Biochemist: The target is the protein with UniProt accession Q58428, possibly just one domain: SGGKDINYIEVNYEIKKGSLFPPGFVDCNENISYNDEVVLIKDDTFLGIGRALMSGFEMKKAKHGALVNIRNVKS

The starting binder is an antibody Fv: VH: QITLKESGPTLVKPTQTLTLTCSFSGFSLTTSGMGVGWIRQPPGKALEWLALIDWDDDKYHTTSLKTRLTISKDTSKNQVVLTMTNMDPVDTATYYCAREYYDFWSGSDAFDIWGQGTTVTVSS VL: ELVLTQPPSVSAAPGQKVTISCSGSSSNIENNYVSWYQQLPGTAPKLLIYDNNKRPSGIPDRFSGSKSGTSATLGITGLQTGDEADYYCGTWDTYLRVYVFGGGTELTVL

Modelled complex:
């Protein structure tokens, strides 16, 4: 599964280091697993890197708790 | 003023099903960010979170008791109901309902208002 | 084993300071907001601290909260005999998709 394996998470705001919560989430690769490294994007623009705190499938339905630990934000 | 009050039987026999009702006022479960949770405390022991139902009718249950717990709401009556099957003497506890206040955007999450609790004894 | 670990008990004299720790993980304390609850003898728990370090109206500023990494701390200064209670940390666990409480800490004021 070349190319399709990118662990992206699409967000709706300019992120900062910390946690991504459900209201900032737009969409993601459903195949993301807990503890995977993920790439955060907005409007096809790379914003930073994080670590998944739940699966991508669960992220699409979640309403409580942090989804991603945002570790690095592009300067 | 926001209040919550637990009601239901105070004595049940082993294997019976416990049904507890949380009646609340001063807020509505149709309001975004509102939820009601159930927490129990056996005599002399720690708080144990059991279940939560929120404004969107999403339901969460503690992993160890998931198959025994059902939570539901009636927003027109401002009530939340917890049902727990196959009661055992170890389930003897004070059962609390509490309002979960969730700030949808920030992710802020706390049980800010608690009922007085109702003590349920499971005995023959 | 509990998801959130607290010391079973702490004690100090009136007027002194204590801290109560709460240890967890990246799926709970590190990335979710921590609350602290006070339970006076014979009463229901009461929210004491929310959002890691904020006090609800009516809670005096001698109660404080902080968080670092996977650990949270409740601080109480100017201890009074009326502070004798059980104290619980609580937070959401994203991985388990449940709310969790710590095991509780019994504070004795001697």
């Amino acid at each position: 599964s070349g190319g399709k394996d990118i662990n992206y998470i699409e967000v709706n705001y300019e992120i900062k280091k910390g946690s991504l919560f459900p209201p900032g989430f737009v969409d993601c690769n459903e195949n993301i697993s807990y503890n995977d490294e993920v790439v955060l994007i907005k409007d096809d623009t790379f914003l930073g890197i994080g670590r998944a705190l739940m699966s991508g499938f669960e992220m699409k339905k979640a309403k409580h708790g942090a989804l991603v630990n945002i570790r690095n934000v592009k300067s | 003023q926001i209040t919550l009050k637990e009601s239901g039987p105070t004595l049940v026999k082993p294997t019976q099903t416990l049904t507890l009702t949380c009646s609340f006022s001063g807020f509505s479960l149709t309001t975004s960010g509102m939820g009601v949770g159930w927490i129990r405390q056996p005599p002399g022991k720690a708080l144990e979170w059991l279940a939560l139902i929120d404004w969107d009718d999403d339901k969460y249950h503690t992993t160890s008791l998931k198959t025994r717990l059902t939570i539901s709401k009636d927003t027109s009556k401002n009530q939340v109901v917890l049902t727990m099957t196959n009661m055992d003497p170890v389930d003897t506890a004070t059962y609390y309902c509490a309002r979960e206040y969730y700030d949808f955007w920030s992710g802020s999450d706390a049980f800010d208002i608690w009922g007085q609790g109702t003590t349920v004894t499971v005995s023959s | 084993e509990l998801v959130l670990t607290q010391p079973p008990s702490v004690s100090a004299a009136p007027g002194q300071k204590v801290t109560i720790s709460c240890s967890g993980s990246s799926s709970n304390i590190e990335n979710n907001y921590v609350s602290w609850y006070q339970q006076l003898p014979g009463t229901a728990p009461k929210l004491l601290i929310y959002d890691n370090n904020k006090r609800p109206s009516g809670i005096p500023d001698r109660f404080s909260g902080s968080k670092s990494g996977t650990s949270a701390t409740l601080g109480i200064t100017g201890l009074q005999t009326g502070d004798e209670a059980d104290y619980y940390c609580g937070t959401w666990d994203t991985y388990l998709r449940v709310y969790v409480f710590g095991g509780g800490t019994e504070l004795t004021v001697l």

Where do they meet?

Structural biologist: The site includes target loop residues S19, F21, L53 and K63 through A66, plus helical P22, P23 and E58. Target residues have no prefix; H: and L: mark the antibody's heavy and light chains, each numbered sequentially. All structures and outcomes here are computed predictions, with no binding measurements behind them. Each round mutates the best design so far, the parent sequence.

Biochemist: Round one makes H:D56F and H:Y102N. The aspartate forms a salt bridge with K63, while the tyrosine hydrogen-bonds to K63's backbone and rests against H64. What happens?

Structural biologist: The variant is predicted to bind more weakly and is dropped. No reliable placement emerges. Losing either the charge pair or the aromatic contact could be responsible.

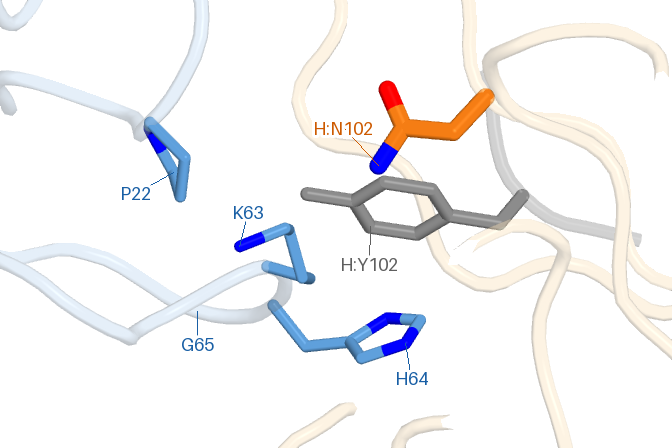
H:Y102N near P22, K63, H64 and G65, with the old side chain gray, the new orange and target residues blue. Throughout, dashed lines are the polar contacts of just the one model drawn; only those that persist from model to model count as bonds in the text.

Biochemist: What about L:D51E and L:V98A, where neither original residue keeps contact with the target?

Structural biologist: This pair is predicted to bind slightly more tightly and is kept. Neither new residue makes steady contact, but H64 trades hydrogen bonds with H:Y60 and H:E100 for one with H:D109, suggesting an indirect effect.

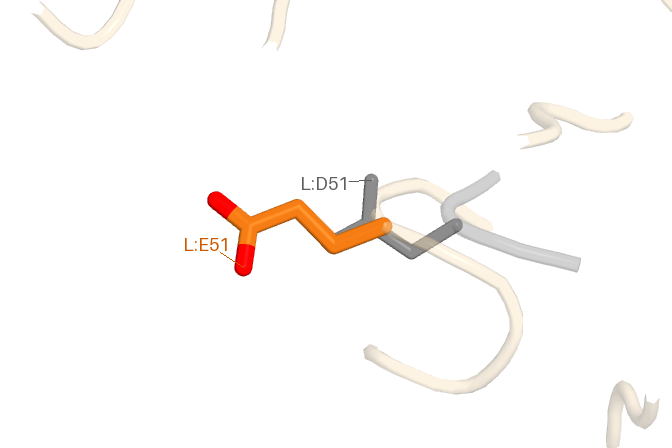
L:D51E, with no target residue close enough to draw.

Biochemist: Round three combines H:D58Q, H:D109E and L:N32S. The originals pair with K63's charge, hydrogen-bond to H64 and hydrogen-bond to A66's backbone, respectively.

Structural biologist: Predicted binding is far weaker, so the parent sequence stays. The complex cannot be modelled confidently. Altering charge or reach at several polar contacts may be too disruptive, though no single mutation can be blamed.

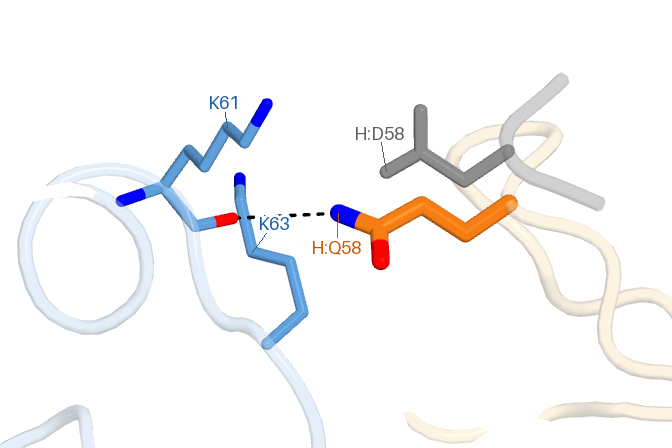
H:D58Q near K61 and K63.

Biochemist: And H:L52Q with L:W92Y? The leucine grazes H64; the tryptophan lies against H64 and G65.

Structural biologist: Expected binding is about the same, and neither is kept. Glutamine still grazes H64, and tyrosine preserves the packing, so a smaller aromatic ring may suffice.

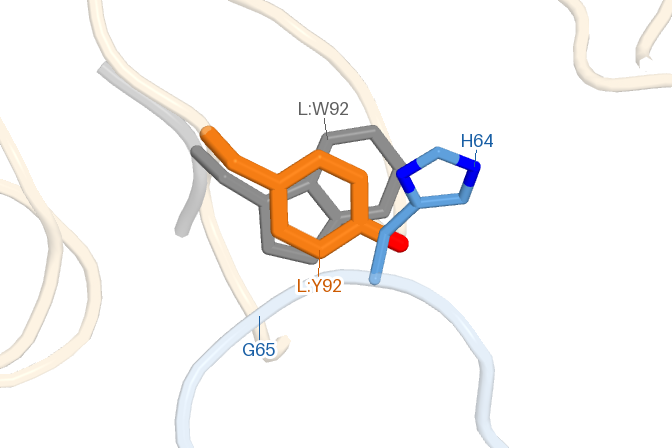
L:W92Y beside H64 and G65.

Biochemist: Round five makes H:T30S, H:M34V and the reversal L:A98V, all at positions without steady target contact.

Structural biologist: The result is predicted to bind more tightly and becomes the parent sequence. H:E100 regains its hydrogen bond to H64, but the new residues make no lasting contacts that would explain the gain.

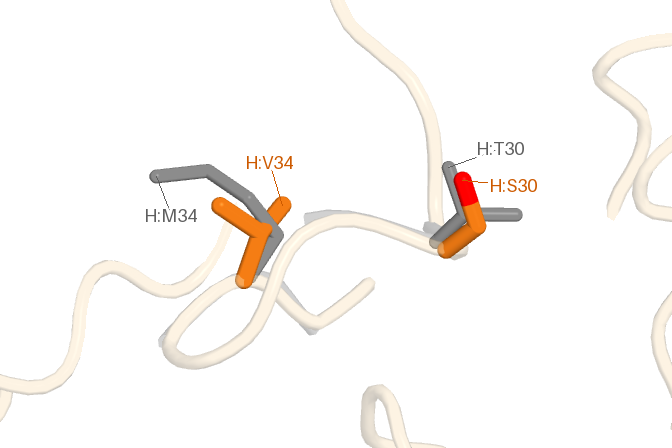
H:T30S and H:M34V, with no target residue within drawing range.

Biochemist: H:W55 leans on K63, and L:Y33 on F21. How do H:W55Q and L:Y33I fare?

Structural biologist: They weaken predicted binding and are discarded. Isoleucine still meets F21, but glutamine lets go of K63, which also loses salt bridges to H:D54 and H:D58. The tryptophan may help organize that charged cluster.

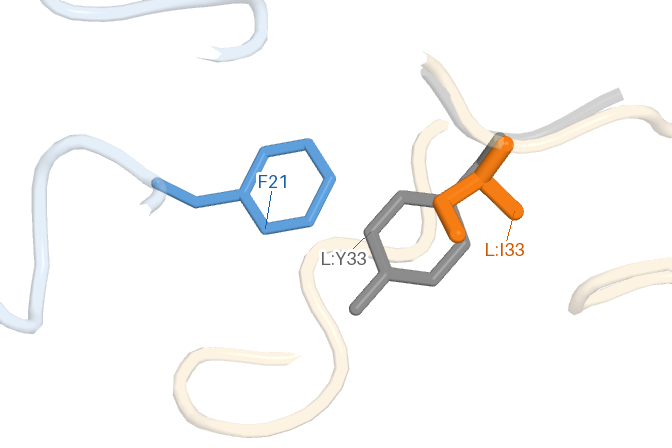
L:Y33I beside F21.

Biochemist: Round seven is L:N31S alone. This asparagine hydrogen-bonds to S19 through both backbone and side chain, and nestles against L53 and N69.

Structural biologist: The mutant is predicted to bind more weakly, so asparagine stays. Serine retains only the backbone bond, probably because it is too short to replace the amide's bonding and packing.

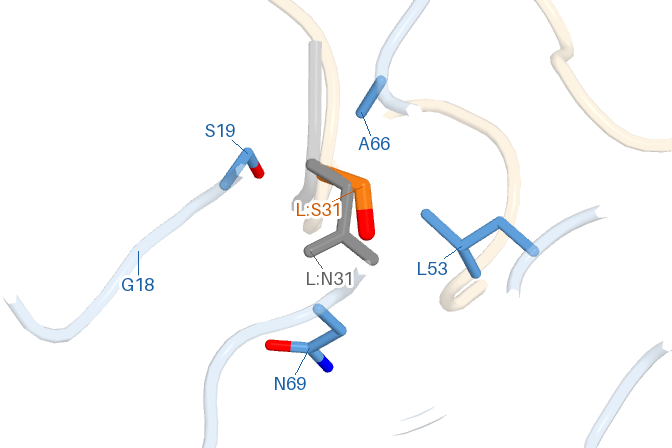
L:N31S among G18, S19, L53, A66 and N69.

Biochemist: Next come L:T94S and, again, L:V98A. The threonine touches L53 and hydrogen-bonds to A66's backbone; the valine has no steady target partner.

Structural biologist: Tighter binding is predicted, and both carry forward. Serine gives up L53 but keeps the hydrogen bond, while H:W105 gains contact with P23. Threonine's methyl group seems dispensable, although the mutations share the credit.

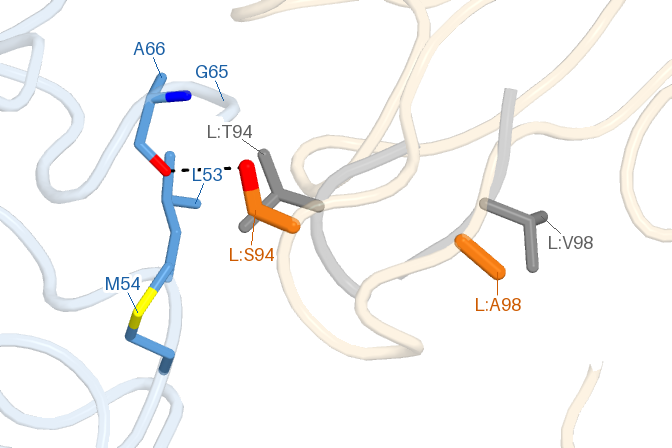
L:T94S and L:V98A with L53, M54, G65 and A66.

Biochemist: Round nine combines H:G107A with the reversals H:S30T, H:V34M and L:E51D. Only the glycine reaches the target, just brushing F21.

Structural biologist: This version is predicted to bind more tightly and takes over as the parent sequence. Alanine settles against F21, H:F104 meets P22, and L:R97 no longer sits near the like-charged K61. Better packing and less repulsion could both contribute.

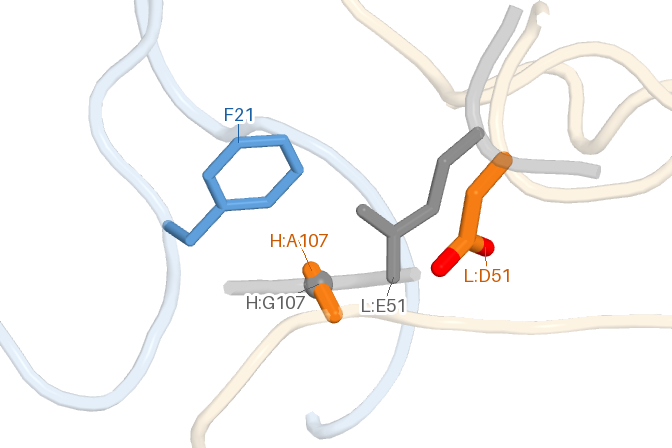
H:G107A and L:E51D, shown with F21.

Biochemist: What of H:W55Y, H:A107S and L:L96K? The tryptophan now only skims K63, the alanine contacts F21, and the leucine has no regular contact.

Structural biologist: Modelled binding is slightly weaker, so none is kept. Serine still touches F21, while the other two lack steady contacts. Losing the bonds from H:D54 to K63 and H:E100 to H64 may outweigh new contacts around H64 and G65.

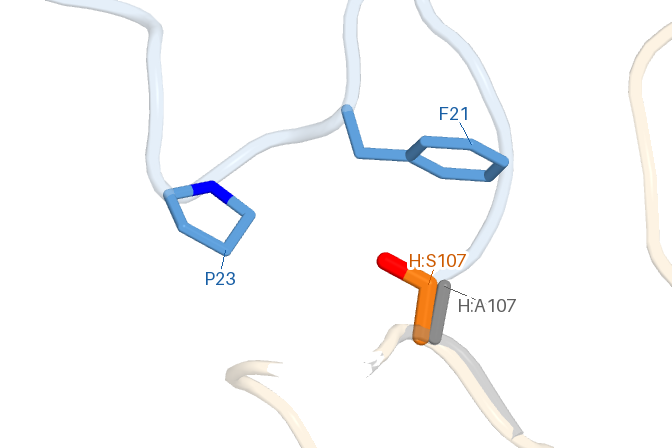
H:A107S near F21 and P23.

Biochemist: Round eleven tries H:S32K, H:A107G and L:L96K. Of the originals, only the alanine engages the target, at F21.

Structural biologist: Predicted binding is essentially unchanged, and the parent sequence stands. Glycine scarcely reaches F21, and neither lysine finds a stable target partner. A new hydrogen bond from H:Y102 to G65's backbone may offset lost packing.

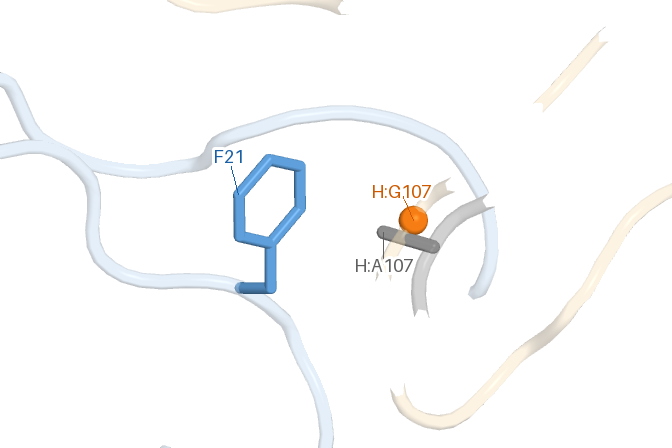
H:A107G beside F21.

Biochemist: Suppose H:A107G, at that F21 contact, comes instead with L:S35Y, whose serine makes no steady target contact?

Structural biologist: That combination is predicted to bind more weakly and is set aside. Tyrosine adds no lasting contact, glycine only brushes F21, and H:F104 loses P22 and P23. The bulky tyrosine might displace the neighboring heavy-chain loop.

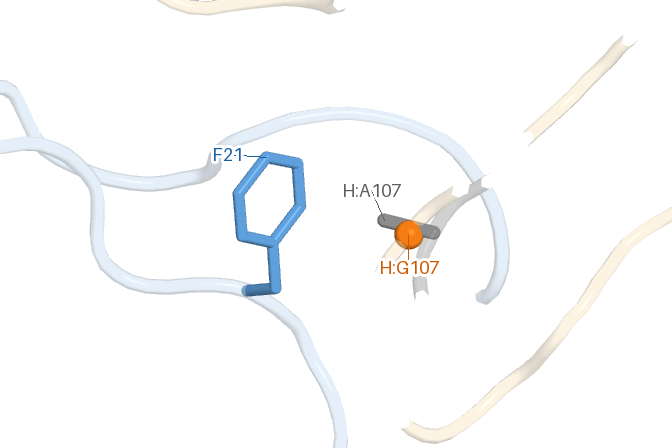
H:A107G with target residue F21.

Biochemist: Round thirteen joins H:K59E to H:A107G and L:L96K. Again, the alanine on F21 supplies the only steady contact among them.

Structural biologist: The prediction is tighter binding, and all three are adopted. Glycine grazes F21, neither new charge holds the target directly, and hydrogen bonds form from H:Y102 to G65's backbone and H:D109 to H64. Round eleven had H:S32K in place of H:K59E, so a more negative heavy chain may suit this lysine-bearing site.

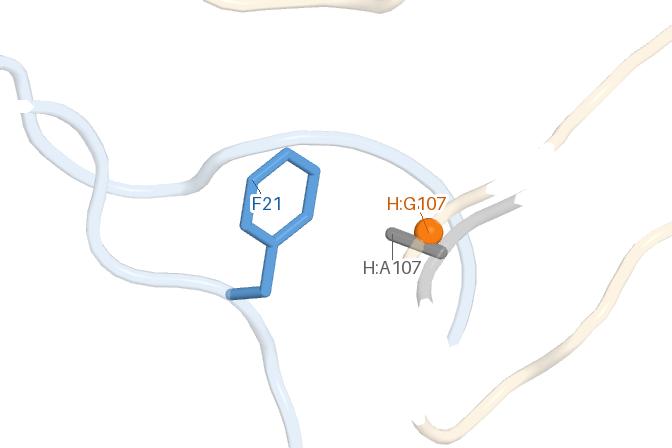
H:A107G next to F21.

Biochemist: How does H:D58Q do alone, given that aspartate's salt bridge to K63?

Structural biologist: Computed binding hardly changes, and aspartate is retained. Glutamine lies against K63 instead, and L:R97 loses a salt bridge to E58. The charge at H:D58 appears dispensable here, perhaps because H:D56 also pairs with K63.

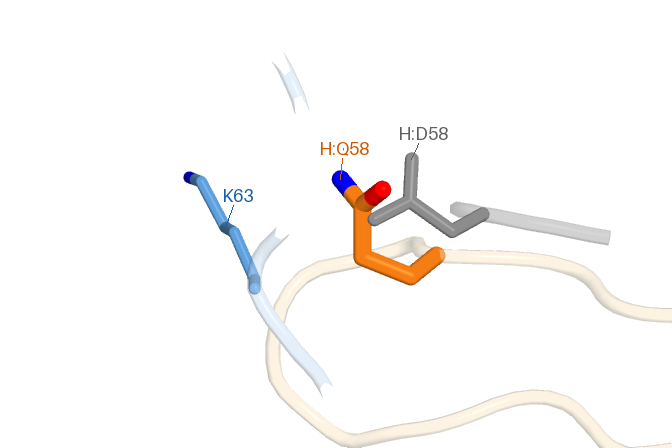
H:D58Q beside K63.

Biochemist: And H:F104Y, where phenylalanine covers P22 and P23?

Structural biologist: It is predicted to bind about equally well, leaving the parent sequence in place. Tyrosine covers both prolines, though the bridge from L:R97 to E58 is lost. The ring probably does the work, since aromatic faces stack well on proline.

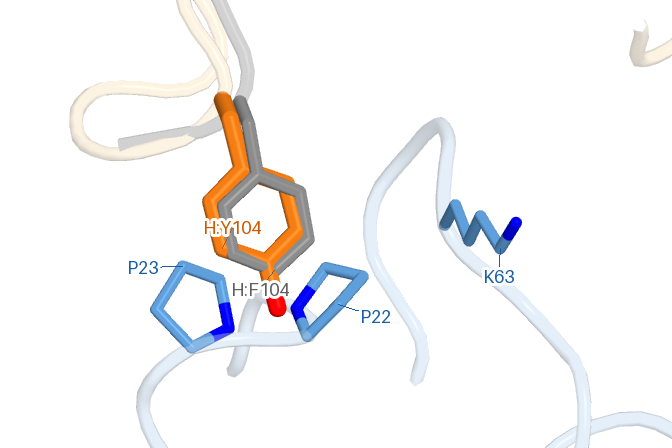
H:F104Y with P22, P23 and K63.

Biochemist: Round sixteen makes H:W55Y, H:E59K and H:D109L. The aspartate hydrogen-bonds to H64; the others currently make no consistent contact.

Structural biologist: This design is predicted to bind slightly more weakly and is not kept. Tyrosine hydrogen-bonds to K63, lysine finds no steady partner, and leucine merely rests against H64. H:Y102 also loses its bond to G65. The lost hydrogen bonds or reduced negative charge may outweigh the gains.

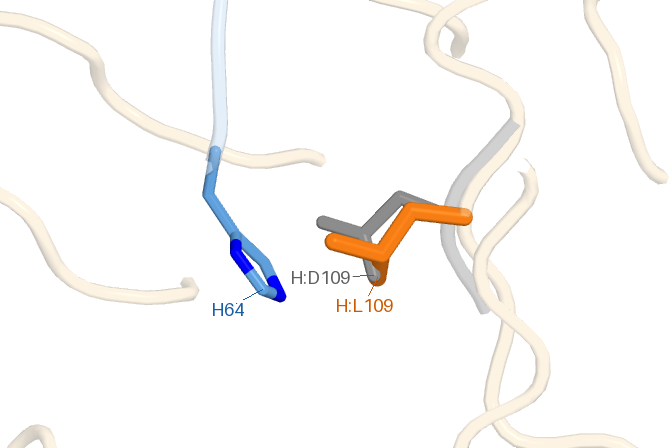
H:D109L beside H64.

Biochemist: Which design comes out best overall?

Structural biologist: The one from round thirteen: VH: QITLKESGPTLVKPTQTLTLTCSFSGFSLTTSGMGVGWIRQPPGKALEWLALIDWDDDEYHTTSLKTRLTISKDTSKNQVVLTMTNMDPVDTATYYCAREYYDFWSGSDAFDIWGQGTTVTVSS VL: ELVLTQPPSVSAAPGQKVTISCSGSSSNIENNYVSWYQQLPGTAPKLLIYDNNKRPSGIPDRFSGSKSGTSATLGITGLQTGDEADYYCGTWDSYKRAYVFGGGTELTVL

It carries H:K59E, L:T94S, L:L96K and L:V98A, has a confidently modelled interface, and is predicted to bind far more tightly than the start.

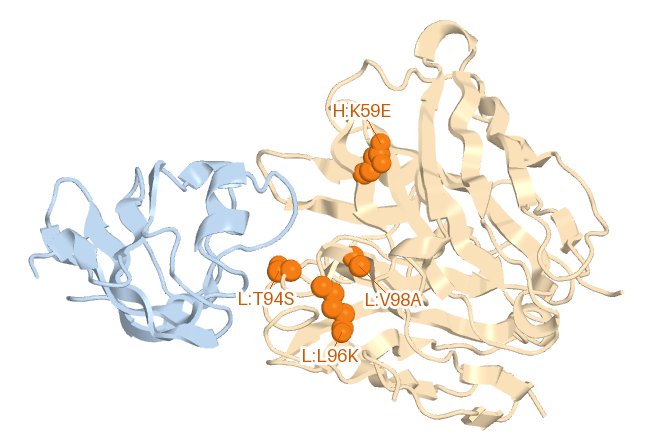
The final complex, target pale blue and binder pale orange, with side chains that differ from the start as orange spheres.

Biochemist: So what does this target want from a binder?

Structural biologist: The predictions favor acidic side chains around K63 and H64: H:D56 and H:D58 for the lysine, H:E100 and H:D109 for the histidine. They also favor aromatic packing, with H:Y102 and L:W92 around H64 and G65, H:F104 and H:W105 on the proline patch, and L:Y95 on Y34. L:N31 supplies an amide for S19, L:N32 and L:S94 offer small polar groups to A66's backbone, and L:R97 pairs with E58.

Tyrosine appears tolerated at H:F104 and L:W92, as does glutamine at H:D58. The predictions argue against shortening L:N31 or changing several polar anchors together. Replacing H:W55 or enlarging L:S35 also looks risky, though those changes appear only alongside other mutations.